# A nanobody at the strands of a bacterial zinc protease

The target is an ATP-dependent zinc protease from a Candidatus Saccharibacteria bacterium, possibly just one domain of it. The site lies mostly on strands and mixes hydrophobic side chains with charged ones. All structures and binding outcomes here are computed, not measured.

Target sequence: MTQYQIIIGRNEELEFVDVAKNIPAKIDTGAYRSSVHCQSIDVVKKNGKDVLVVTLFGHPCAPETQEVTFKKFERVSVTNSFGKKERRYAVMMRVKLGSKIFTTPFTLADRSNTLMPVLIGRTFLQGRFMVDVAKSHLGQKRLDLRTRFGNRLGVKEEDYEK

Starting nanobody: QVQLVESGGGLVQSGDSLRLSCTASGRGVRITNAGWYRQAPGKRRELVADISSDGSTNYADSVKGRFTISRDNTKDTVYLQMNSLKPEDTAVYYCNAGILGSSLSYWGKGTQVTVSS

Folding the sequences together gives this model.
């Protein structure tokens, strides 16, 4: 029985292979697409083709940035929690969570006002994971995030929309 | 994790030479295509020179004959030899490189080159 779903908590640490380790993520079964915080996205011509130059992370809980270029990307429409559609760039990223390593789409977003730099949606979870909302592999003390988010905000999980 | 680190920038006078180095680090890192870009204040980042995995090179018109890109695959390092520098060459110089097995290319943090008259 090698097809069992792996159980994860409501918050996890994710590796973006060759890019960054130990990136905190909110697991959100209510979201269709995953998203990752970036500080900037620039569309640049290279050999007559558009590519994205992206500064990944730079969030209080993932402060170290990594600037990369994606040769392939798409524009997608996403519906926010207010029912309004937004346009975002989406890219494929190779990730590791637990024993699973796979490639999955992420939209690029400004998540500076959220607790976590990464949101994990159903496109990531489907066929791979089950979520136990009572668990968090970041621990409750880390979800207060005073040590990672900085002392200036006094942030707690209960102070965010979930 | 892949990191690119540039070095060799500095303040020089018009007509001087500088050699920039860009070294890739990470487990099993192997550079494929690489290039040097530059960005002056208020301007877009522009290509200066690139070098493919087979050694083929390409140069911006503004630097042809003055700049030479080269690579040392045993050190995962790319170089930019900059001769006959002009004040117009003043910029932050960035290394960009692809890595075998990755669909991404990676940027360094940049090194400042300032050419005074």
């Amino acid at each position: 029985m090698t097809q069992y779903q792996i159980i994860i908590g409501r918050n996890e640490e994710l590796e973006f292979v060759d890019v960054a380790k130990n990136i905190p993520a909110k697991i959100d079964t209510g979201a269709y697409r995953s998203s990752v915080h970036c500080q900037s996205i620039d569309v640049v011509k290279k050999n007559g083709k558009d590519v994205l130059v992206v500064t990944l992370f730079g969030h209080p809980c993932a402060p170290e940035t990594q600037e990369v270029t994606f040769k392939k990307f798409e524009r997608v429409s996403v519906t926010n929690s207010f029912g309004k559609k937004e346009r975002r760039y989406a890219v494929m990223m190779r990730v590791k969570l637990g024993s699973k390593i796979f490639t999955t789409p992420f939209t690029l977003a400004d998540r500076s006002n959220t607790l976590m730099p990464v949101l994990i949606g159903r496109t990531f979870l489907q066929g791979r994971f089950m979520v136990d909302v009572a668990k968090s592999h970041l621990g409750q003390k880390r979800l207060d995030l005073r040590t990672r988010f900085g002392n200036r905000l006094g942030v707690k999980e209960e102070d965010y929309e979930k | 994790q892949v990191q690119l680190v540039e070095s060799g920038g500095g303040l020089v006078q018009s007509g001087d030479s500088l050699r920039l180095s860009c070294t890739a680090s990470g487990r099993g890192v192997r550079i494929t295509n690489a290039g040097w870009y530059r960005q002056a204040p208020g301007k877009r980042r522009e290509l200066v020179a690139d070098i493919s995995s087979d050694g083929s090179t390409n140069y911006a018109d503004s630097v042809k004959g003055r700049f030479t890109i080269s690579r040392d695959n045993t050190k995962d390092t790319v170089y930019l030899q900059m001769n006959s520098l002009k004040p117009e060459d003043t910029a932050v110089y960035y290394c960009n490189a692809g890595i075998l097995g990755s669909s991404l290319s990676y940027w360094g943090k940049g090194t400042q080159v300032t050419v005074s008259s």

Residues are numbered sequentially along each chain, without an antibody numbering scheme. The nanobody's CDR3 and adjoining framework lie along the target's stretch from T65 to F70, while its N-terminus meets target D18 and V19. Each round changes the baseline, the best nanobody so far.

## CDR3 along the target strand

Round 1 tries S105->Y, replacing a serine that hydrogen bonds to target T69, backbone to backbone. Following this change, the predicted complex shows greatly impaired binding. No reliable pose emerges, perhaps because a ring crowds the paired backbones.

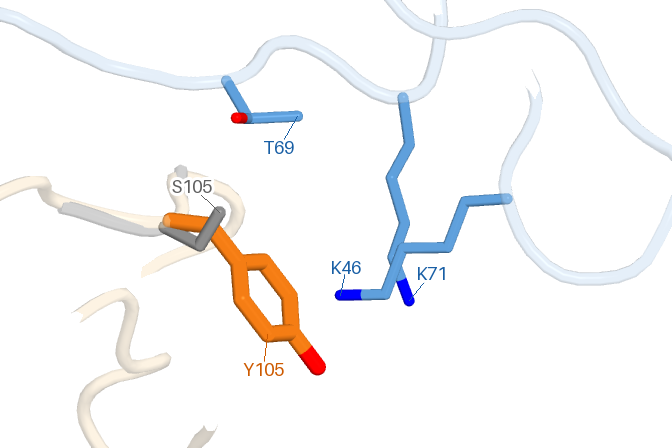
S105->Y near target K46, T69 and K71, with the old side chain gray, the new one orange and target residues blue. Each close-up shows one of several predicted models, with close polar atoms joined by dashes; only those that persist from model to model count as bonds in the text.

Round 2 combines L104->D + S105->D. The leucine rests on target V68 and F70, and the serine pairs with T69. Predicted binding is much weaker, and the nanobody's placement becomes uncertain. Charge against a hydrophobic patch is a plausible cost, though either change could be responsible.

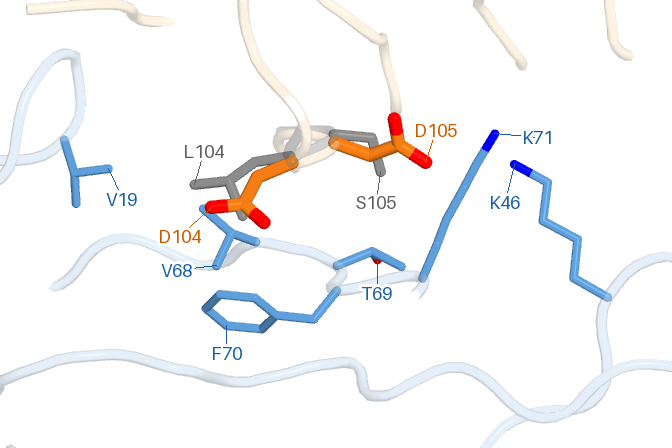
L104->D + S105->D, laid onto the earlier pose, near target V68, T69 and F70.

In round 3, N96->F replaces an asparagine that only grazes target K46 and T69. The prediction is a large loss of affinity, with no dependable pose. Such light contacts say little about why, though phenylalanine may simply not fit.

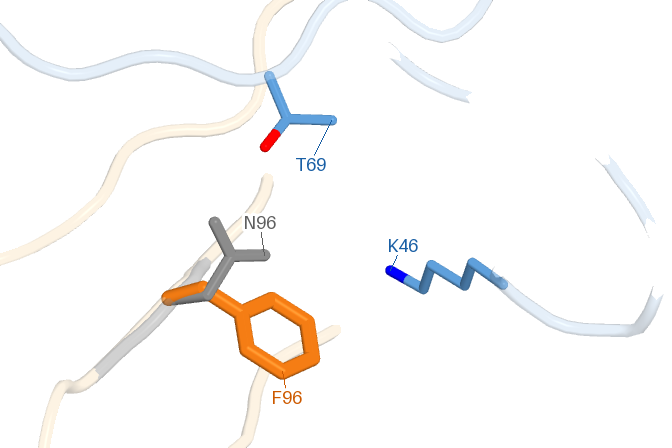
N96->F, laid onto the earlier pose, near target K46 and T69.

Round 4 returns to the serine paired with target T69, with S105->T. The modelled complex shows improved binding, and T105 joins the baseline. The backbone bond is unchanged, so the gain may come from threonine's branched side chain, which favors an extended strand.

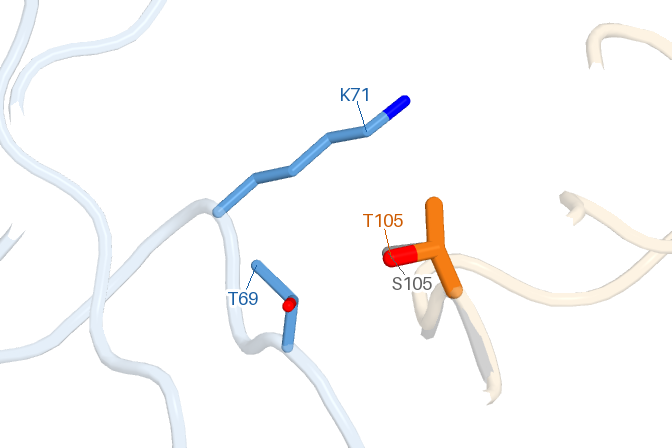
S105->T beside target T69 and K71.

Round 5 tries L104->I + Y106->P, at the leucine on target V68 and F70 and the tyrosine on target D18 and V68. Binding is predicted to be far weaker, and no pose can be trusted. Proline removes a ring and a backbone NH, which could disrupt the strand, but the isoleucine may contribute too.

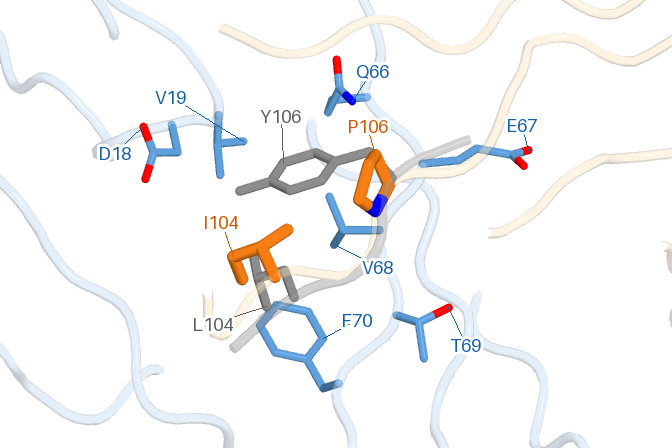
L104->I + Y106->P near target D18, V68 and F70.

## The CDR3 turn and the adjoining strand

Round 6 pairs G101->T + S103->E. The glycine has no lasting target contact, and the serine brushes target T69 and K71. The predicted outcome is a gain of affinity, so both changes are kept. T101 now lightly meets target D18 and R94, and E103 only skims K71. Threonine may steady the loop, or glutamate may suit the nearby positive charge; this round cannot separate them.

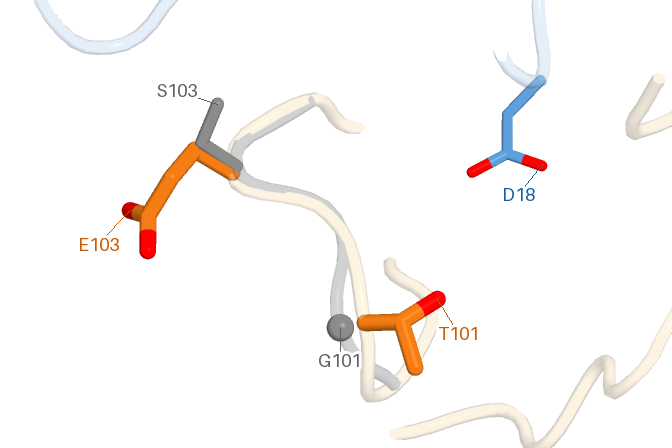
G101->T + S103->E, with target D18.

Round 7 makes T105->H, at the backbone pairing with target T69. The computed complex shows severely impaired binding and no convincing pose. Histidine and tyrosine both suggest that this position has little room for a ring.

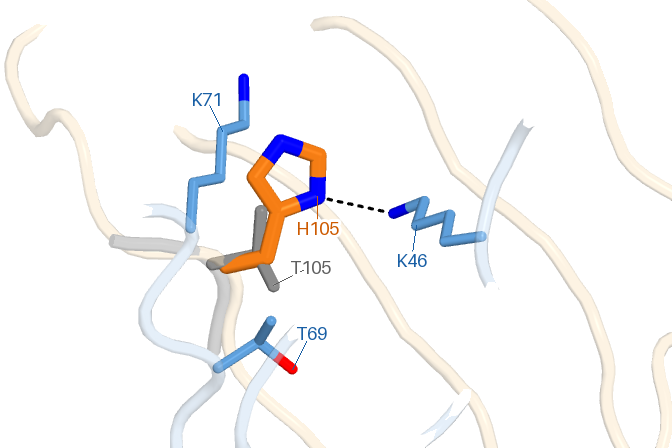
T105->H near target K46, T69 and K71.

In round 8, Y106->K replaces the ring lying against target D18 and V68. Predicted binding is much weaker, with no reliable placement. Lysine might seem a natural partner for aspartate, but a broad surface against the valine apparently matters more.

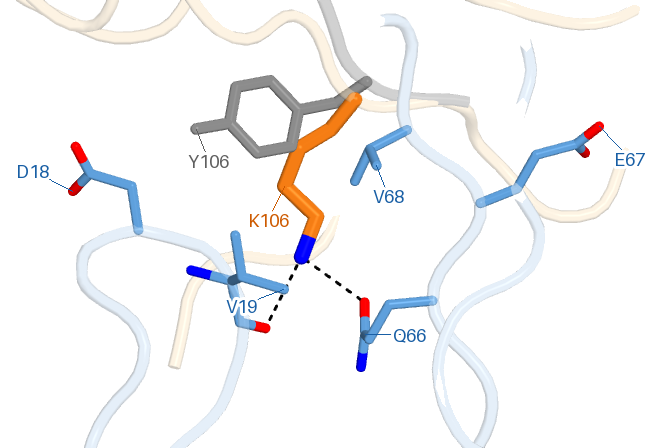
Y106->K near target D18, V19 and V68.

Round 9 tries Y106->H at the same contact with target D18 and V68. The prediction is a large loss of affinity. Histidine keeps D18 but loses V68, and the backbone hydrogen bond from nanobody V2 to target Q66 disappears. This smaller, more polar ring probably covers the hydrophobic patch poorly.

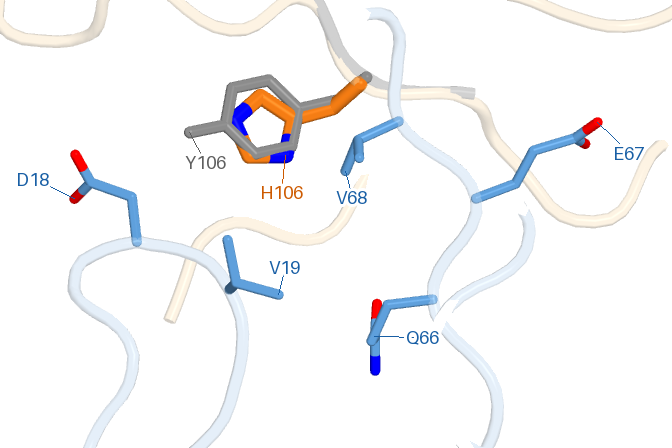
Y106->H near target D18, Q66 and V68.

## CDR1 at the margin

Round 10 makes R27->S, at an arginine with no persistent target contact. The modelled complex shows essentially unchanged binding, and the baseline keeps R27. Serine makes no steady contact either, although nanobody Q1 now rests against target K21. Position 27 seems to contribute little.

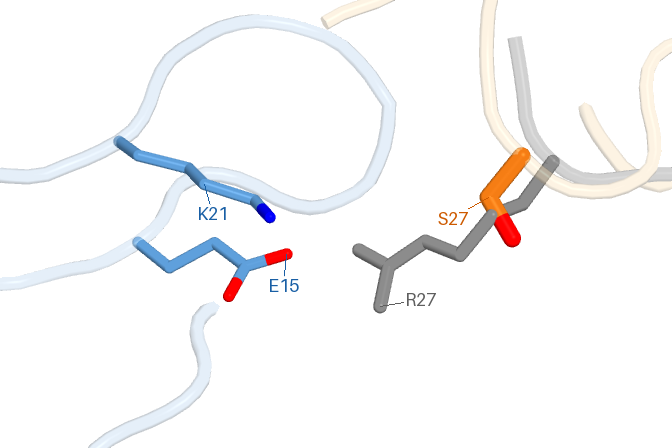
R27->S, with target E15 and K21.

## CDR3 between the hydrophobic patch and the charged rim

Round 11 tries L104->M, at the leucine covering target V68 and F70. Predicted binding is weaker. Methionine keeps both contacts and also reaches target V19, but nanobody K109 loses its hydrogen bond to the backbone of target T65. The longer, more flexible side chain may shift how the strand sits.

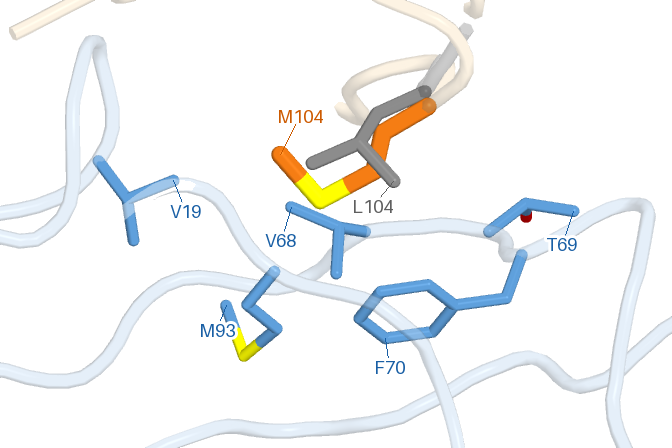
L104->M among target V19, V68 and F70.

In round 12, T101->I replaces the threonine that grazes target D18 and R94. The computed result is a large loss of affinity. Isoleucine retains only a faint contact with D18. A wholly hydrophobic side chain may be ill suited to these charged neighbors.

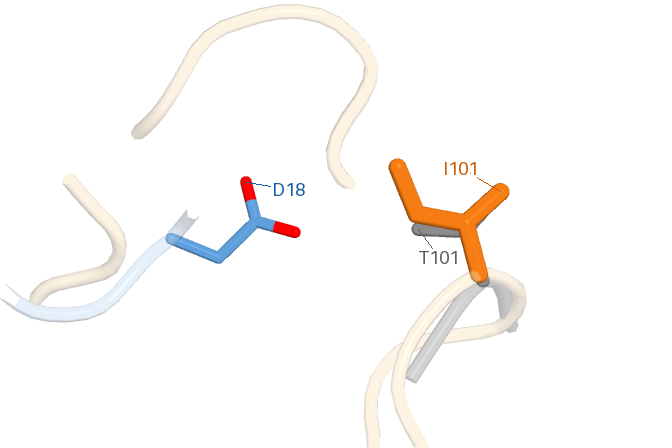
T101->I beside target D18.

Round 13 makes S102->D, at a serine with no regular target contact. The predicted complex shows greatly impaired binding. Both D102 and E103 gain backbone hydrogen bonds with target K71, but nanobody Q1 leaves target A20 and K109 loses its bond to the T65 backbone. The new bonds may pull the nanobody out of position elsewhere.

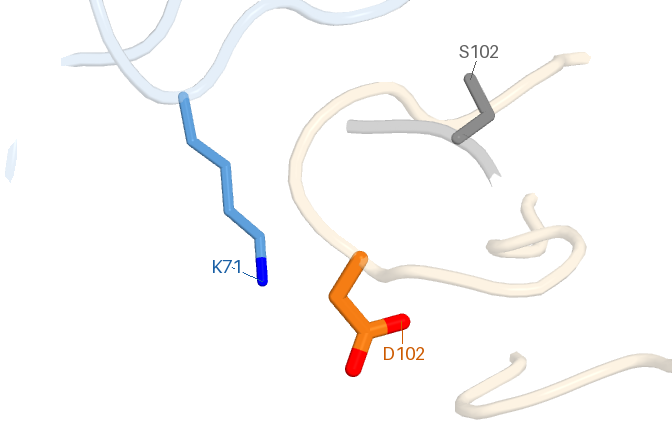
S102->D near target K71, with the old binder laid onto the new pose.

Round 14 combines I99->H + T101->R. Both old residues lightly touch target D18, and the threonine also brushes R94. Binding is expected to be far weaker. H99 settles against D18, but R101 finds no steady partner and nanobody Q1 loses target A20. Arginine may be repelled by R94, though the histidine could equally be at fault.

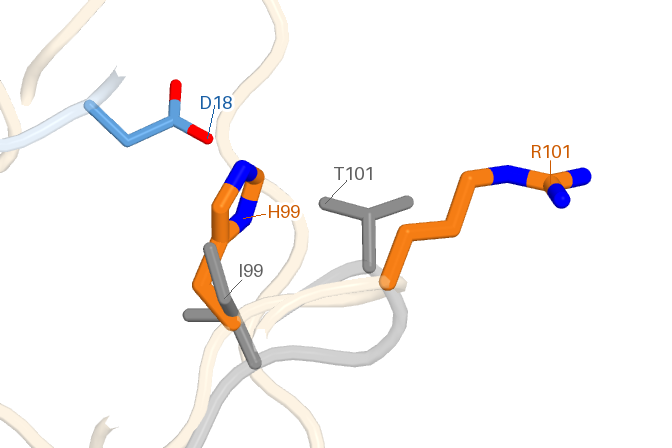
I99->H + T101->R beside target D18.

Round 15 tries L104->E + Y106->N, replacing the leucine on target V68 and F70 and the tyrosine on D18 and V68. The prediction is a steep loss of affinity, without a credible pose. Making both side chains polar probably strips away much of the cover over V68.

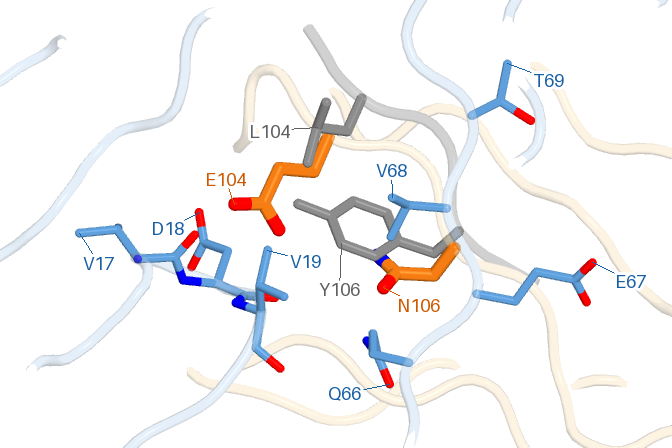
L104->E + Y106->N, laid onto the earlier pose, near target D18, V19 and V68.

Round 16 makes Y106->F, removing just the hydroxyl from the ring on target D18 and V68. The modelled complex shows improved binding, and F106 enters the baseline. It keeps both contacts and adds target V19. A fully nonpolar ring likely sits better against the valines, which also fits the results with lysine and histidine.

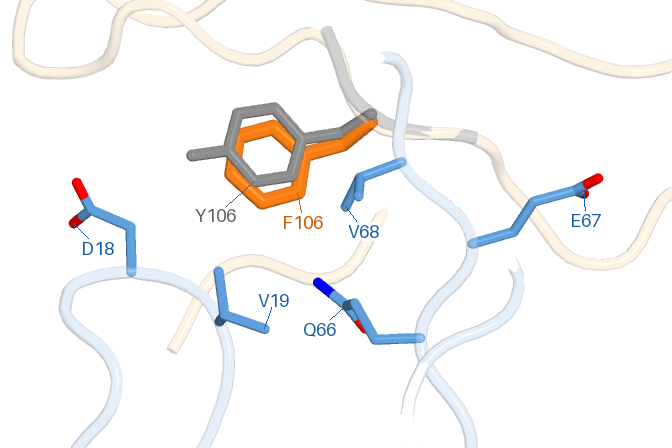
Y106->F against target D18, V19 and V68.

Round 17 tries T101->V. In the current baseline, this threonine makes a backbone hydrogen bond to target R94. Predicted binding is weaker, so T101 stays. Valine has no lasting target contact despite its similar shape, suggesting that threonine's hydroxyl helps position the loop.

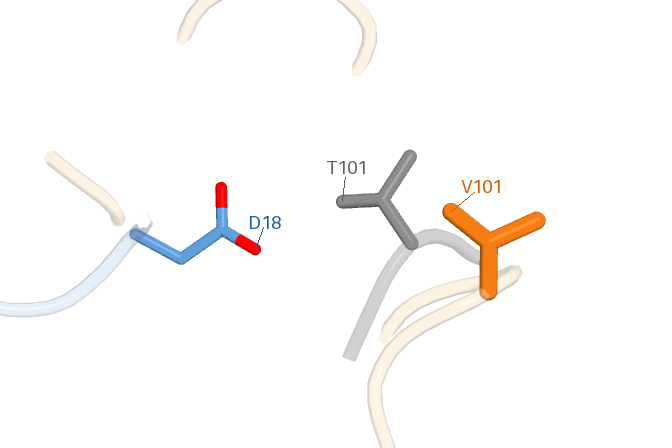
T101->V, with target D18.

## The whole interface

The best design carries G101->T + S103->E + S105->T + Y106->F. It is predicted to bind far better than the starting nanobody, with a confidently modelled interface.

Final nanobody: QVQLVESGGGLVQSGDSLRLSCTASGRGVRITNAGWYRQAPGKRRELVADISSDGSTNYADSVKGRFTISRDNTKDTVYLQMNSLKPEDTAVYYCNAGILTSELTFWGKGTQVTVSS

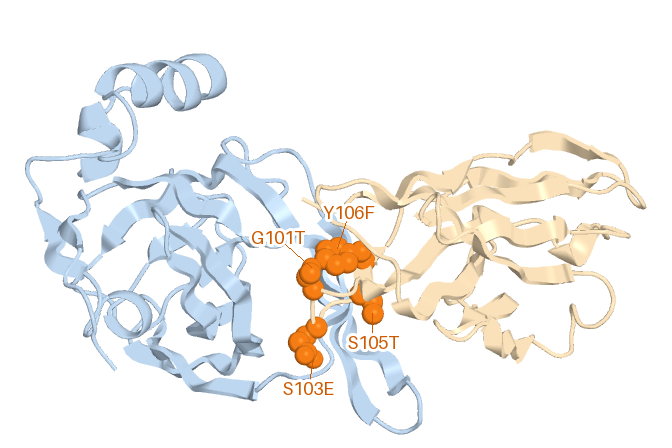
The final complex, with the target pale blue, the nanobody pale orange and side chains that differ from the start as orange spheres.

The predictions favor a binder that pairs its backbone with the target strand and covers the hydrophobic patch beside it. Nanobody T105 pairs with target T69, and W107 pairs with E67 while resting on V53 and V68. Leucine is preferred at 104, over target V68 and F70, and phenylalanine at 106, over D18, V19 and V68. Position 105 does best with a small, branched threonine.

At the rim, the models prefer threonine at 101, near target R94, to valine or isoleucine. E103 accompanies it, though its own contribution is unknown. The framework contacts, never changed directly, complete the interface: nanobody Q1 and V2 on target D18 to A20, R45 in a salt bridge with target E67, and K109 bonded to target T65.

The predictions argue against rings at 96 or 105, charged or more polar replacements at 104 and 106, and aspartate at 102. They also give little reason to chase a new contact that costs existing ones elsewhere.